Researcher: The target is bacterial Beta-Ig-H3/fasciclin: MATIIETIRNDARLNSLAVSLEKAGLAATLDGAGPYTLFAPDDTAYARMNFAEQLKDIPNLIETMNYHLVAEKLTAAQVSASDFISTENGKSLTVEHDEGEAVIDNAKIVSGDIECSNGIIHIIDNVFQPRLSGWYREDLS

The starting nanobody, numbered sequentially along its chain, is: QVQLVESGGGLVQVGGSLRLSCVVSGSVDVIAYEGWYRQAPGKRREMVADINYYGNTNYAGSVKGRFTISRDNAKKTSYLQMNNVKPEDTGVYYCRLLSYGRYWGQGTQVTVSS

This is the structural model for those sequences.
Amino acid sequence: MATIIETIRNDARLNSLAVSLEKAGLAATLDGAGPYTLFAPDDTAYARMNFAEQLKDIPNLIETMNYHLVAEKLTAAQVSASDFISTENGKSLTVEHDEGEAVIDNAKIVSGDIECSNGIIHIIDNVFQPRLSGWYREDLS
Amino acid sequence: QVQLVESGGGLVQVGGSLRLSCVVSGSVDVIAYEGWYRQAPGKRREMVADINYYGNTNYAGSVKGRFTISRDNAKKTSYLQMNNVKPEDTGVYYCRLLSYGRYWGQGTQVTVSS
């Protein structure tokens, strides 16, 4: 069974993400022991706001890619049952429901539960933006 | 090899102030994110405050208006200024750094007493 990074490198939908993960220094992590969950924006998601261009800035790339990474294995059902998900960025993703469908920050899962030897991948329809999303949905104790 | 060392913790009275420091040692190409987290006994580690490469800051609702994160890039140091502390602020405070690697400090104890 392939690791998360091997799976991403071999998926024709995830070309921009593969480049971003290499540049962010996450390839070794995603080839390691895990467990991880990776929320994987596809090439269509990248195109929406020209994220390939926006993520040329290395500090932004690092912050953003780590916002897609979770240091535990979460199935799509477990994601849907959560209110908040802690990321490796440090900020949490917020999970809400729109007409019964889970919305994670600004994205929906389009192809979930892709099993890897060191975790799980959920392909999503938008790029998470830690500067815009994590602020308003953090736990307000 | 990158290390984060917190300091400045200790005993502080309710309503008092304390400043925590986190010094980054070792070679770091870029610091994309610095954060302060805390963990009270029996609770999960929670984000308190953070600051990114561009100076954008974020605060947990429970500390907003009382705590301030800042940094000195020349000293590779981040600070958490804790004002008007409450008993709920008691816990171990950790700094976090994002670069190409992800790093945690060892923690510094803050105890708020009446």

Modeller: All structures and effects here come from computation, with none measured by experiment.

Researcher: What does N58K do in the binder's CDR2?

Modeller: It is predicted to be neutral, so the starting design stays as the parent, the best so far. Asparagine only grazes target K91. Lysine rests against it and hydrogen-bonds to the backbone of target S133, but pairing two positive charges may cancel that gain.

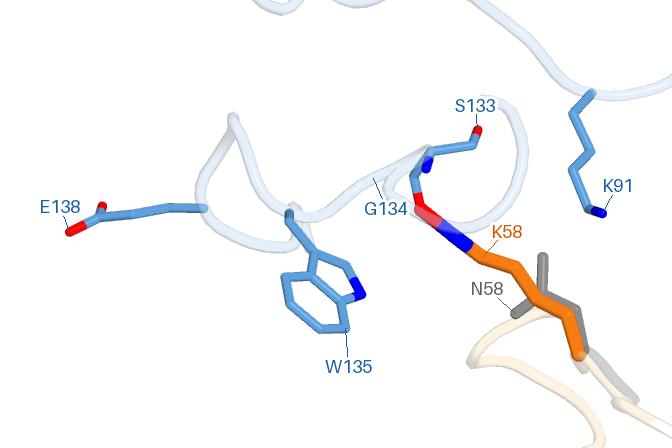
N58K near target K91 and S133, with the old side chain gray, the new one orange and target residues blue. Each close-up shows one of several predicted models, with close polar atoms joined by dashes; the discussion ignores those that don't recur across predictions.

Researcher: And Y33N, in CDR1?

Modeller: It ranks lower and is dropped. Tyrosine lightly touches target E63, N89 and G90. The variant cannot be placed reliably, so its contacts offer no explanation.

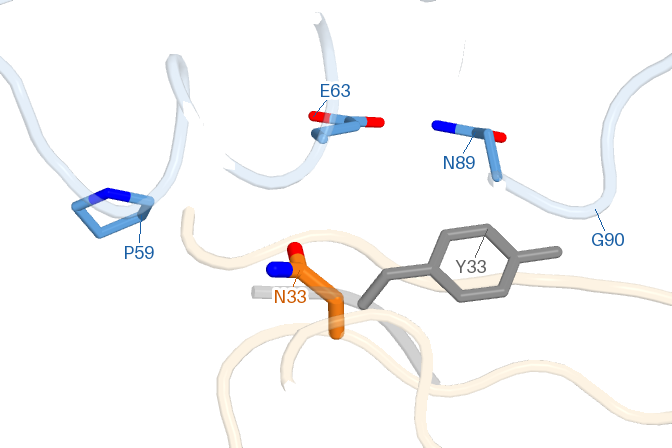
Y33N laid onto the parent's pose, near target P59, E63, N89 and G90.

Researcher: What about D29E, in the same loop?

Modeller: Predicted binding is improved, and this becomes the parent. Neither acid holds a steady target contact, so the cause is unclear. Elsewhere, binder Y33 gains packing on target E63 and K91, and binder Y37 bonds to the K91 backbone, while binder V30 and N52 lose contacts.

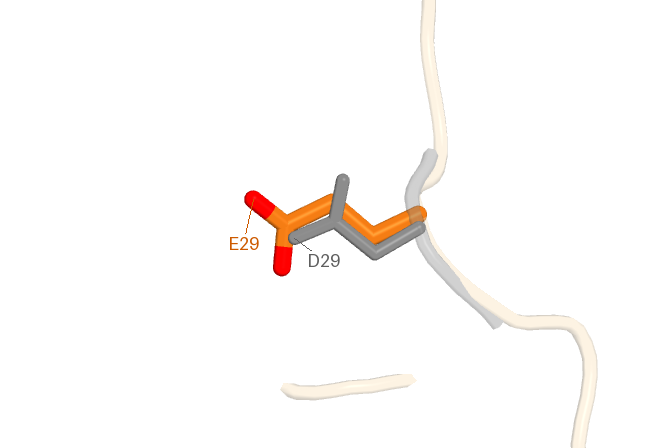
D29E, with no target residue close enough to draw.

Researcher: The next step combines Y54G and N58D in CDR2.

Modeller: The pair ranks higher, and both are kept. Glycine gives up the tyrosine's hydrogen bond and packing with target D57. Aspartate turns a glancing contact into salt bridges with target K91 and R131, and binder V30 regains target P59. Matching that positive patch plausibly helps, though this step cannot separate the two replacements.

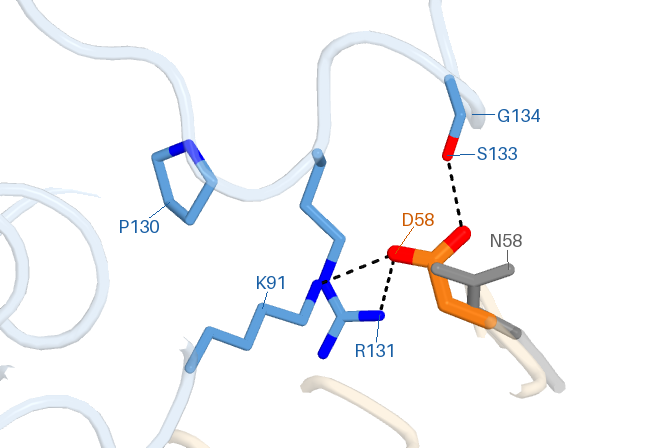
N58D near target K91, P130 and R131.

Researcher: How does N56I fare, also in CDR2?

Modeller: It ranks about level, and the parent stays. Asparagine has a backbone hydrogen bond with target R131, whereas isoleucine just brushes that residue. The bond seems to matter little.

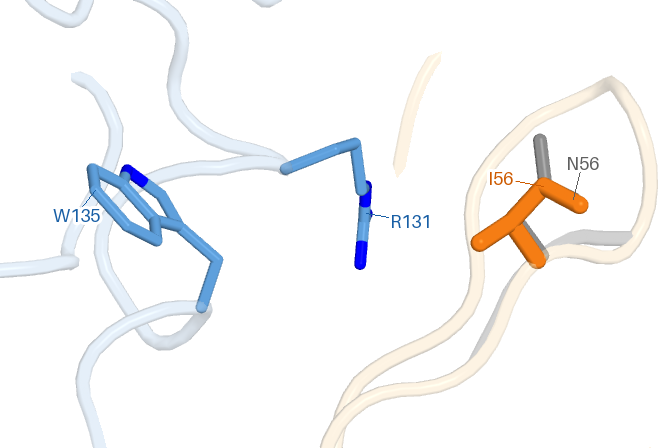
N56I near target R131 and W135.

Researcher: What happens with D58T?

Modeller: Predicted binding is greatly reduced, so D58 stays. Threonine lies against target Y136 but loses both salt bridges, and binder Y37 loses its bond to the target K91 backbone. This suggests that new packing is a poor substitute for the negative charge.

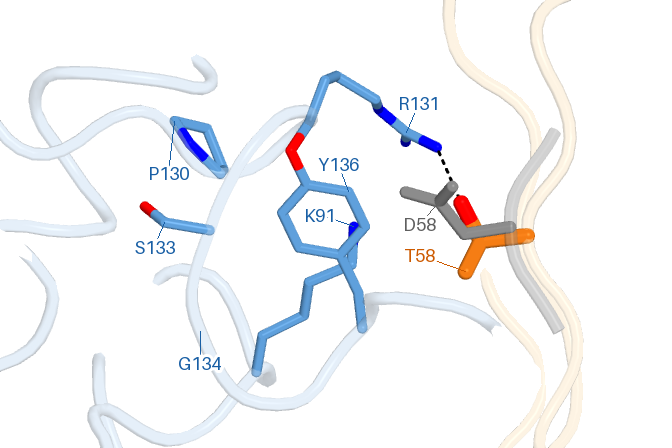
D58T near target K91, R131 and Y136.

Researcher: Back in CDR1, what about Y33T?

Modeller: It is superior by the score and is carried forward. Tyrosine packs against target E63, while threonine only skims E63 and R131. Meanwhile, binder L98 trades target N89 for I62 and N66, and binder R102 gains a hydrogen bond to N66. The smaller side chain may let CDR3 settle differently against this target helix.

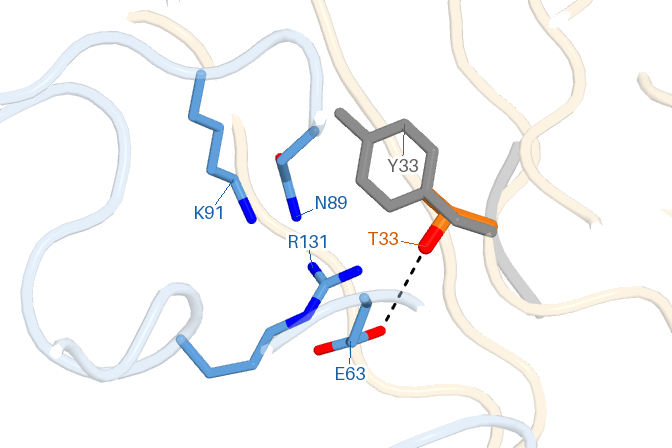
Y33T near target E63, N89, K91 and R131.

Researcher: And N56I on this new parent?

Modeller: Predicted binding is again essentially unchanged, and asparagine stays. Both residues make only faint contact with target R131, so the extra hydrophobic surface apparently has little to cover.

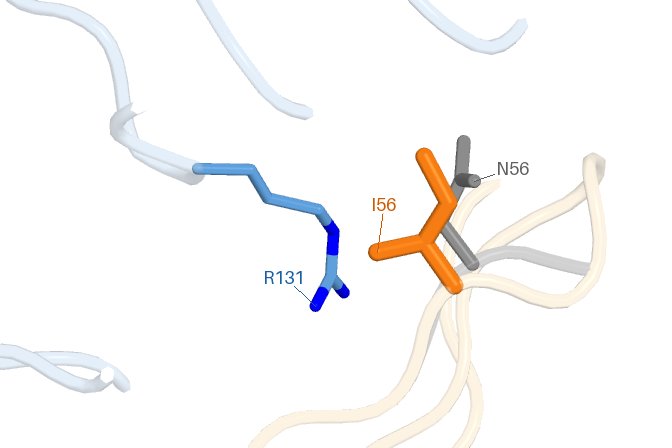
N56I beside target R131.

Researcher: What does D58N do?

Modeller: It is predicted to be strongly deleterious and is discarded. Asparagine still lies against target K91, but the salt bridges to K91 and R131 disappear, as does the one from binder D50 to K91. Since the amide is nearly the same size as the acid, this points to charge as the important property.

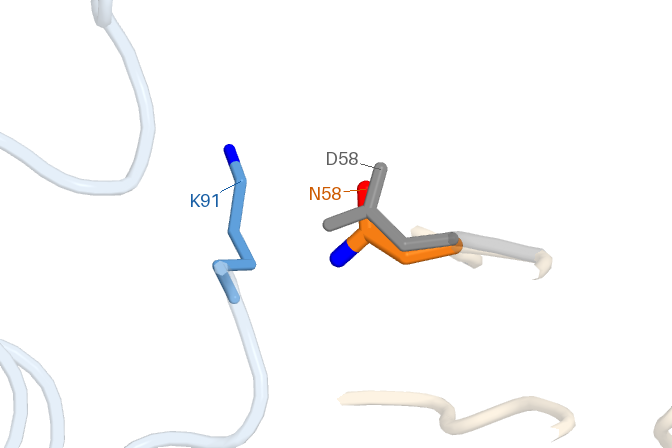
D58N beside target K91, with the parent laid onto the new pose.

Researcher: Moving to CDR3, how about Y100N?

Modeller: That is expected to hurt, so it is not kept. Tyrosine covers a hydrophobic patch formed by target A24, I58 and I62, all in helices. Asparagine merely grazes target K23, A24, G25 and I62, and is probably too short and polar for that surface.

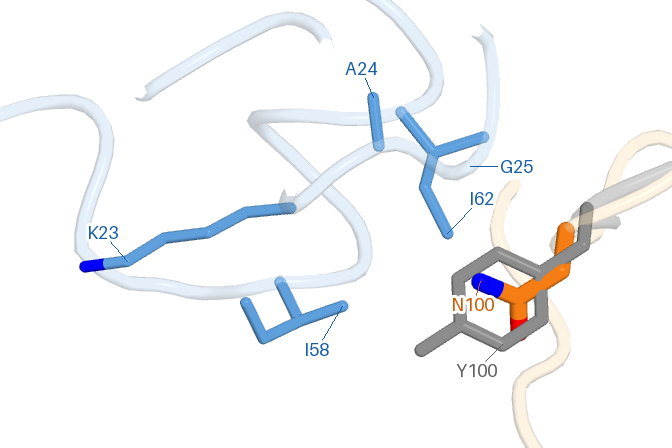
Y100N near target K23, A24, G25, I58 and I62.

Researcher: And Y100I?

Modeller: It too is inferior by the score, and tyrosine stays. Isoleucine keeps target I62 but loses A24 and I58. Hydrophobic character alone seems insufficient without the ring's reach and breadth.

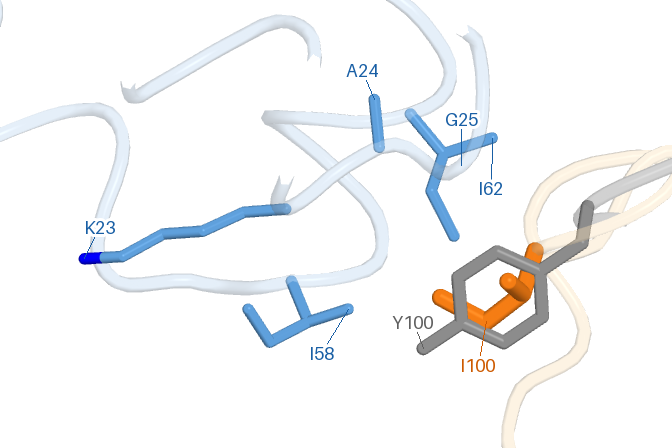
Y100I near target A24, I58 and I62.

Researcher: What comes of R102S, further along CDR3?

Modeller: It is predicted to be beneficial and gives the new parent. Arginine hydrogen-bonds to target T29 and N66 and forms a salt bridge with E88, whereas serine has no lasting contact. Those losses do not explain a gain. The pose shifts, however, so arginine may have favored a poorer overall fit.

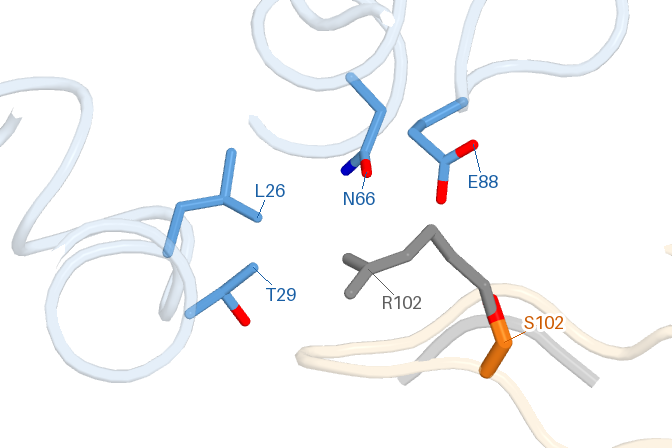
R102S near target T29, N66 and E88.

Researcher: What about T33N in CDR1?

Modeller: It ranks about the same, so threonine remains. Both sit against target E63, and asparagine adds a hydrogen bond to it. In possible compensation, binder N52 loses its own bond to E63, and binder D50 comes close to that like charge. Asparagine ranked below tyrosine in the starting design, so its effect seems to depend on the surrounding sequence.

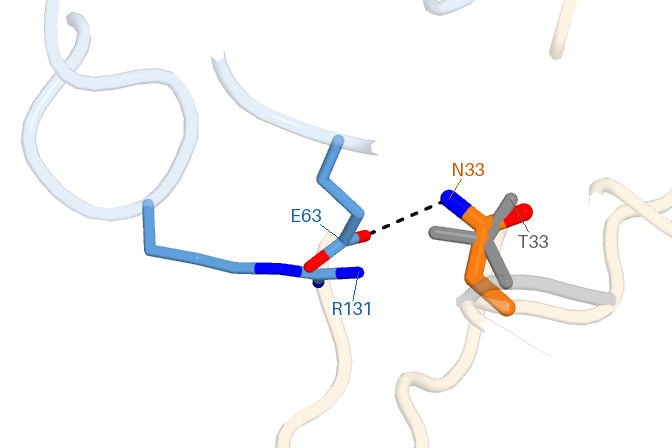
T33N near target E63 and R131.

Researcher: And N56E in CDR2?

Modeller: The replacement is predicted to be neutral and is not adopted. Packing moves from target R137 to R131, but glutamate forms no salt bridge. Simply placing an acid near an arginine appears not to be enough.

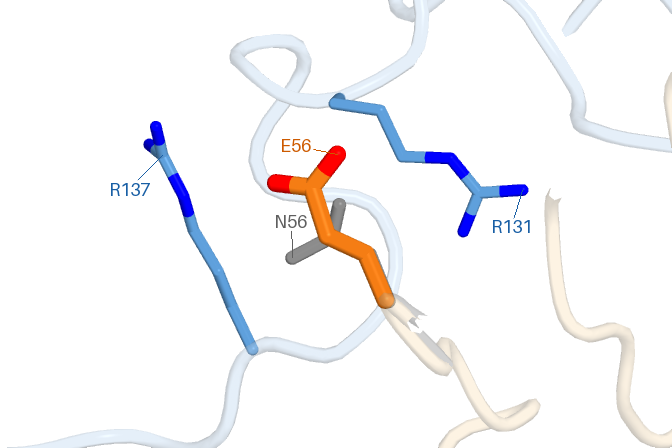
N56E near target R131 and R137.

Researcher: The next step pairs I51G in CDR2 with Y100H in CDR3.

Modeller: It ranks far lower, and neither is kept. Histidine loses the tyrosine's hold on target A24, I58 and I62, and the pose changes. Binder position 51 has no stable target contact either way, though glycine could loosen CDR2. Either replacement, or both, may be responsible.

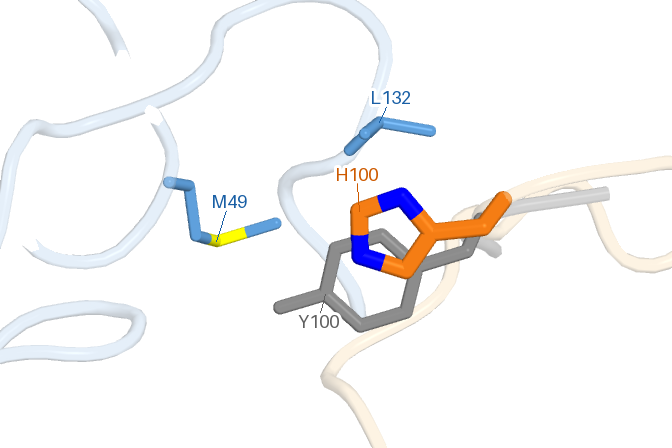
Y100H near target M49 and L132, with the parent laid onto the new pose.

Researcher: How does N52K do, in CDR2?

Modeller: It is expected to hurt badly, so the parent stands. Asparagine nestles against target E63 and hydrogen-bonds to it, while the variant has no dependable pose. Lysine might suit that acid, but could be too long or be repelled by target K91 and R131. That remains conjecture.

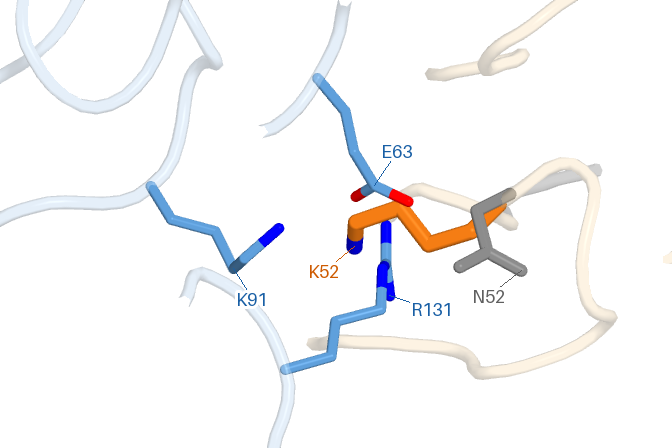
N52K laid onto the parent's pose, near target E63, K91 and R131.

Researcher: And its neighbor, with I51N?

Modeller: Predicted binding is reduced, and isoleucine stays. Neither residue steadily touches the target, yet binder V30 loses packing on target I62, binder N52 loses packing on target E63, and binder D50 approaches that acid. I51 may support the loop from within the nanobody.

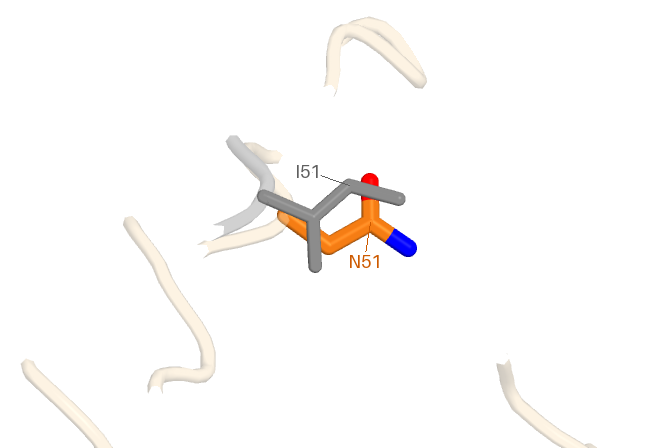
I51N, with no target residue near enough to show.

Researcher: Which design is best overall?

Modeller: The one carrying D29E, Y33T, Y54G, N58D and R102S, which ranks far above the start and has a confidently predicted interface: QVQLVESGGGLVQVGGSLRLSCVVSGSVEVIATEGWYRQAPGKRREMVADINYGGNTDYAGSVKGRFTISRDNAKKTSYLQMNNVKPEDTGVYYCRLLSYGSYWGQGTQVTVSS

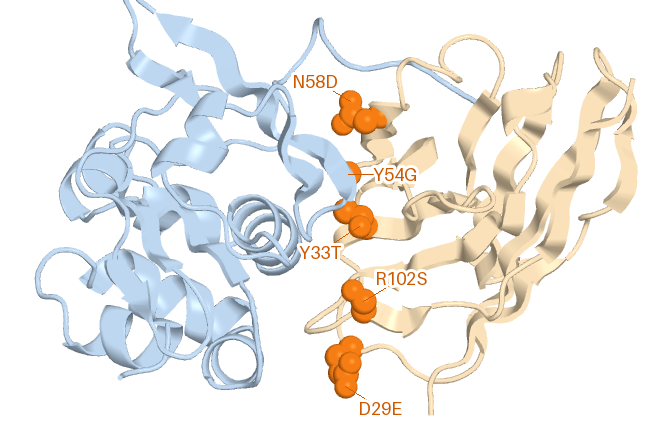
The final complex, with the target pale blue, the binder pale orange and side chains that differ from the start as orange spheres.

Researcher: What does this target want from a binder?

Modeller: The predictions favor an acid at binder position 58, where aspartate joins binder D50 in pairing with target K91. They favor a broad aromatic side chain at 100, with tyrosine spanning target A24, I58 and I62, and a compact hydrogen-bonding one at 52, with asparagine meeting target E63.

Around these, binder V30, A32, Y53 and L98 cover the target's helical surface from I58 to N66. Framework Y37 and M47 meet target G90, and binder R96 bonds to the backbone of target E88 and N89, though no step tests these residues.

Within the binder, threonine is preferred to tyrosine at 33, serine to arginine at 102 and, for unclear reasons, glutamate to aspartate at 29. Position 56 tolerates the replacements tried. The predictions argue against removing the charge at 58, shrinking Y100, putting lysine at 52 or making I51 polar.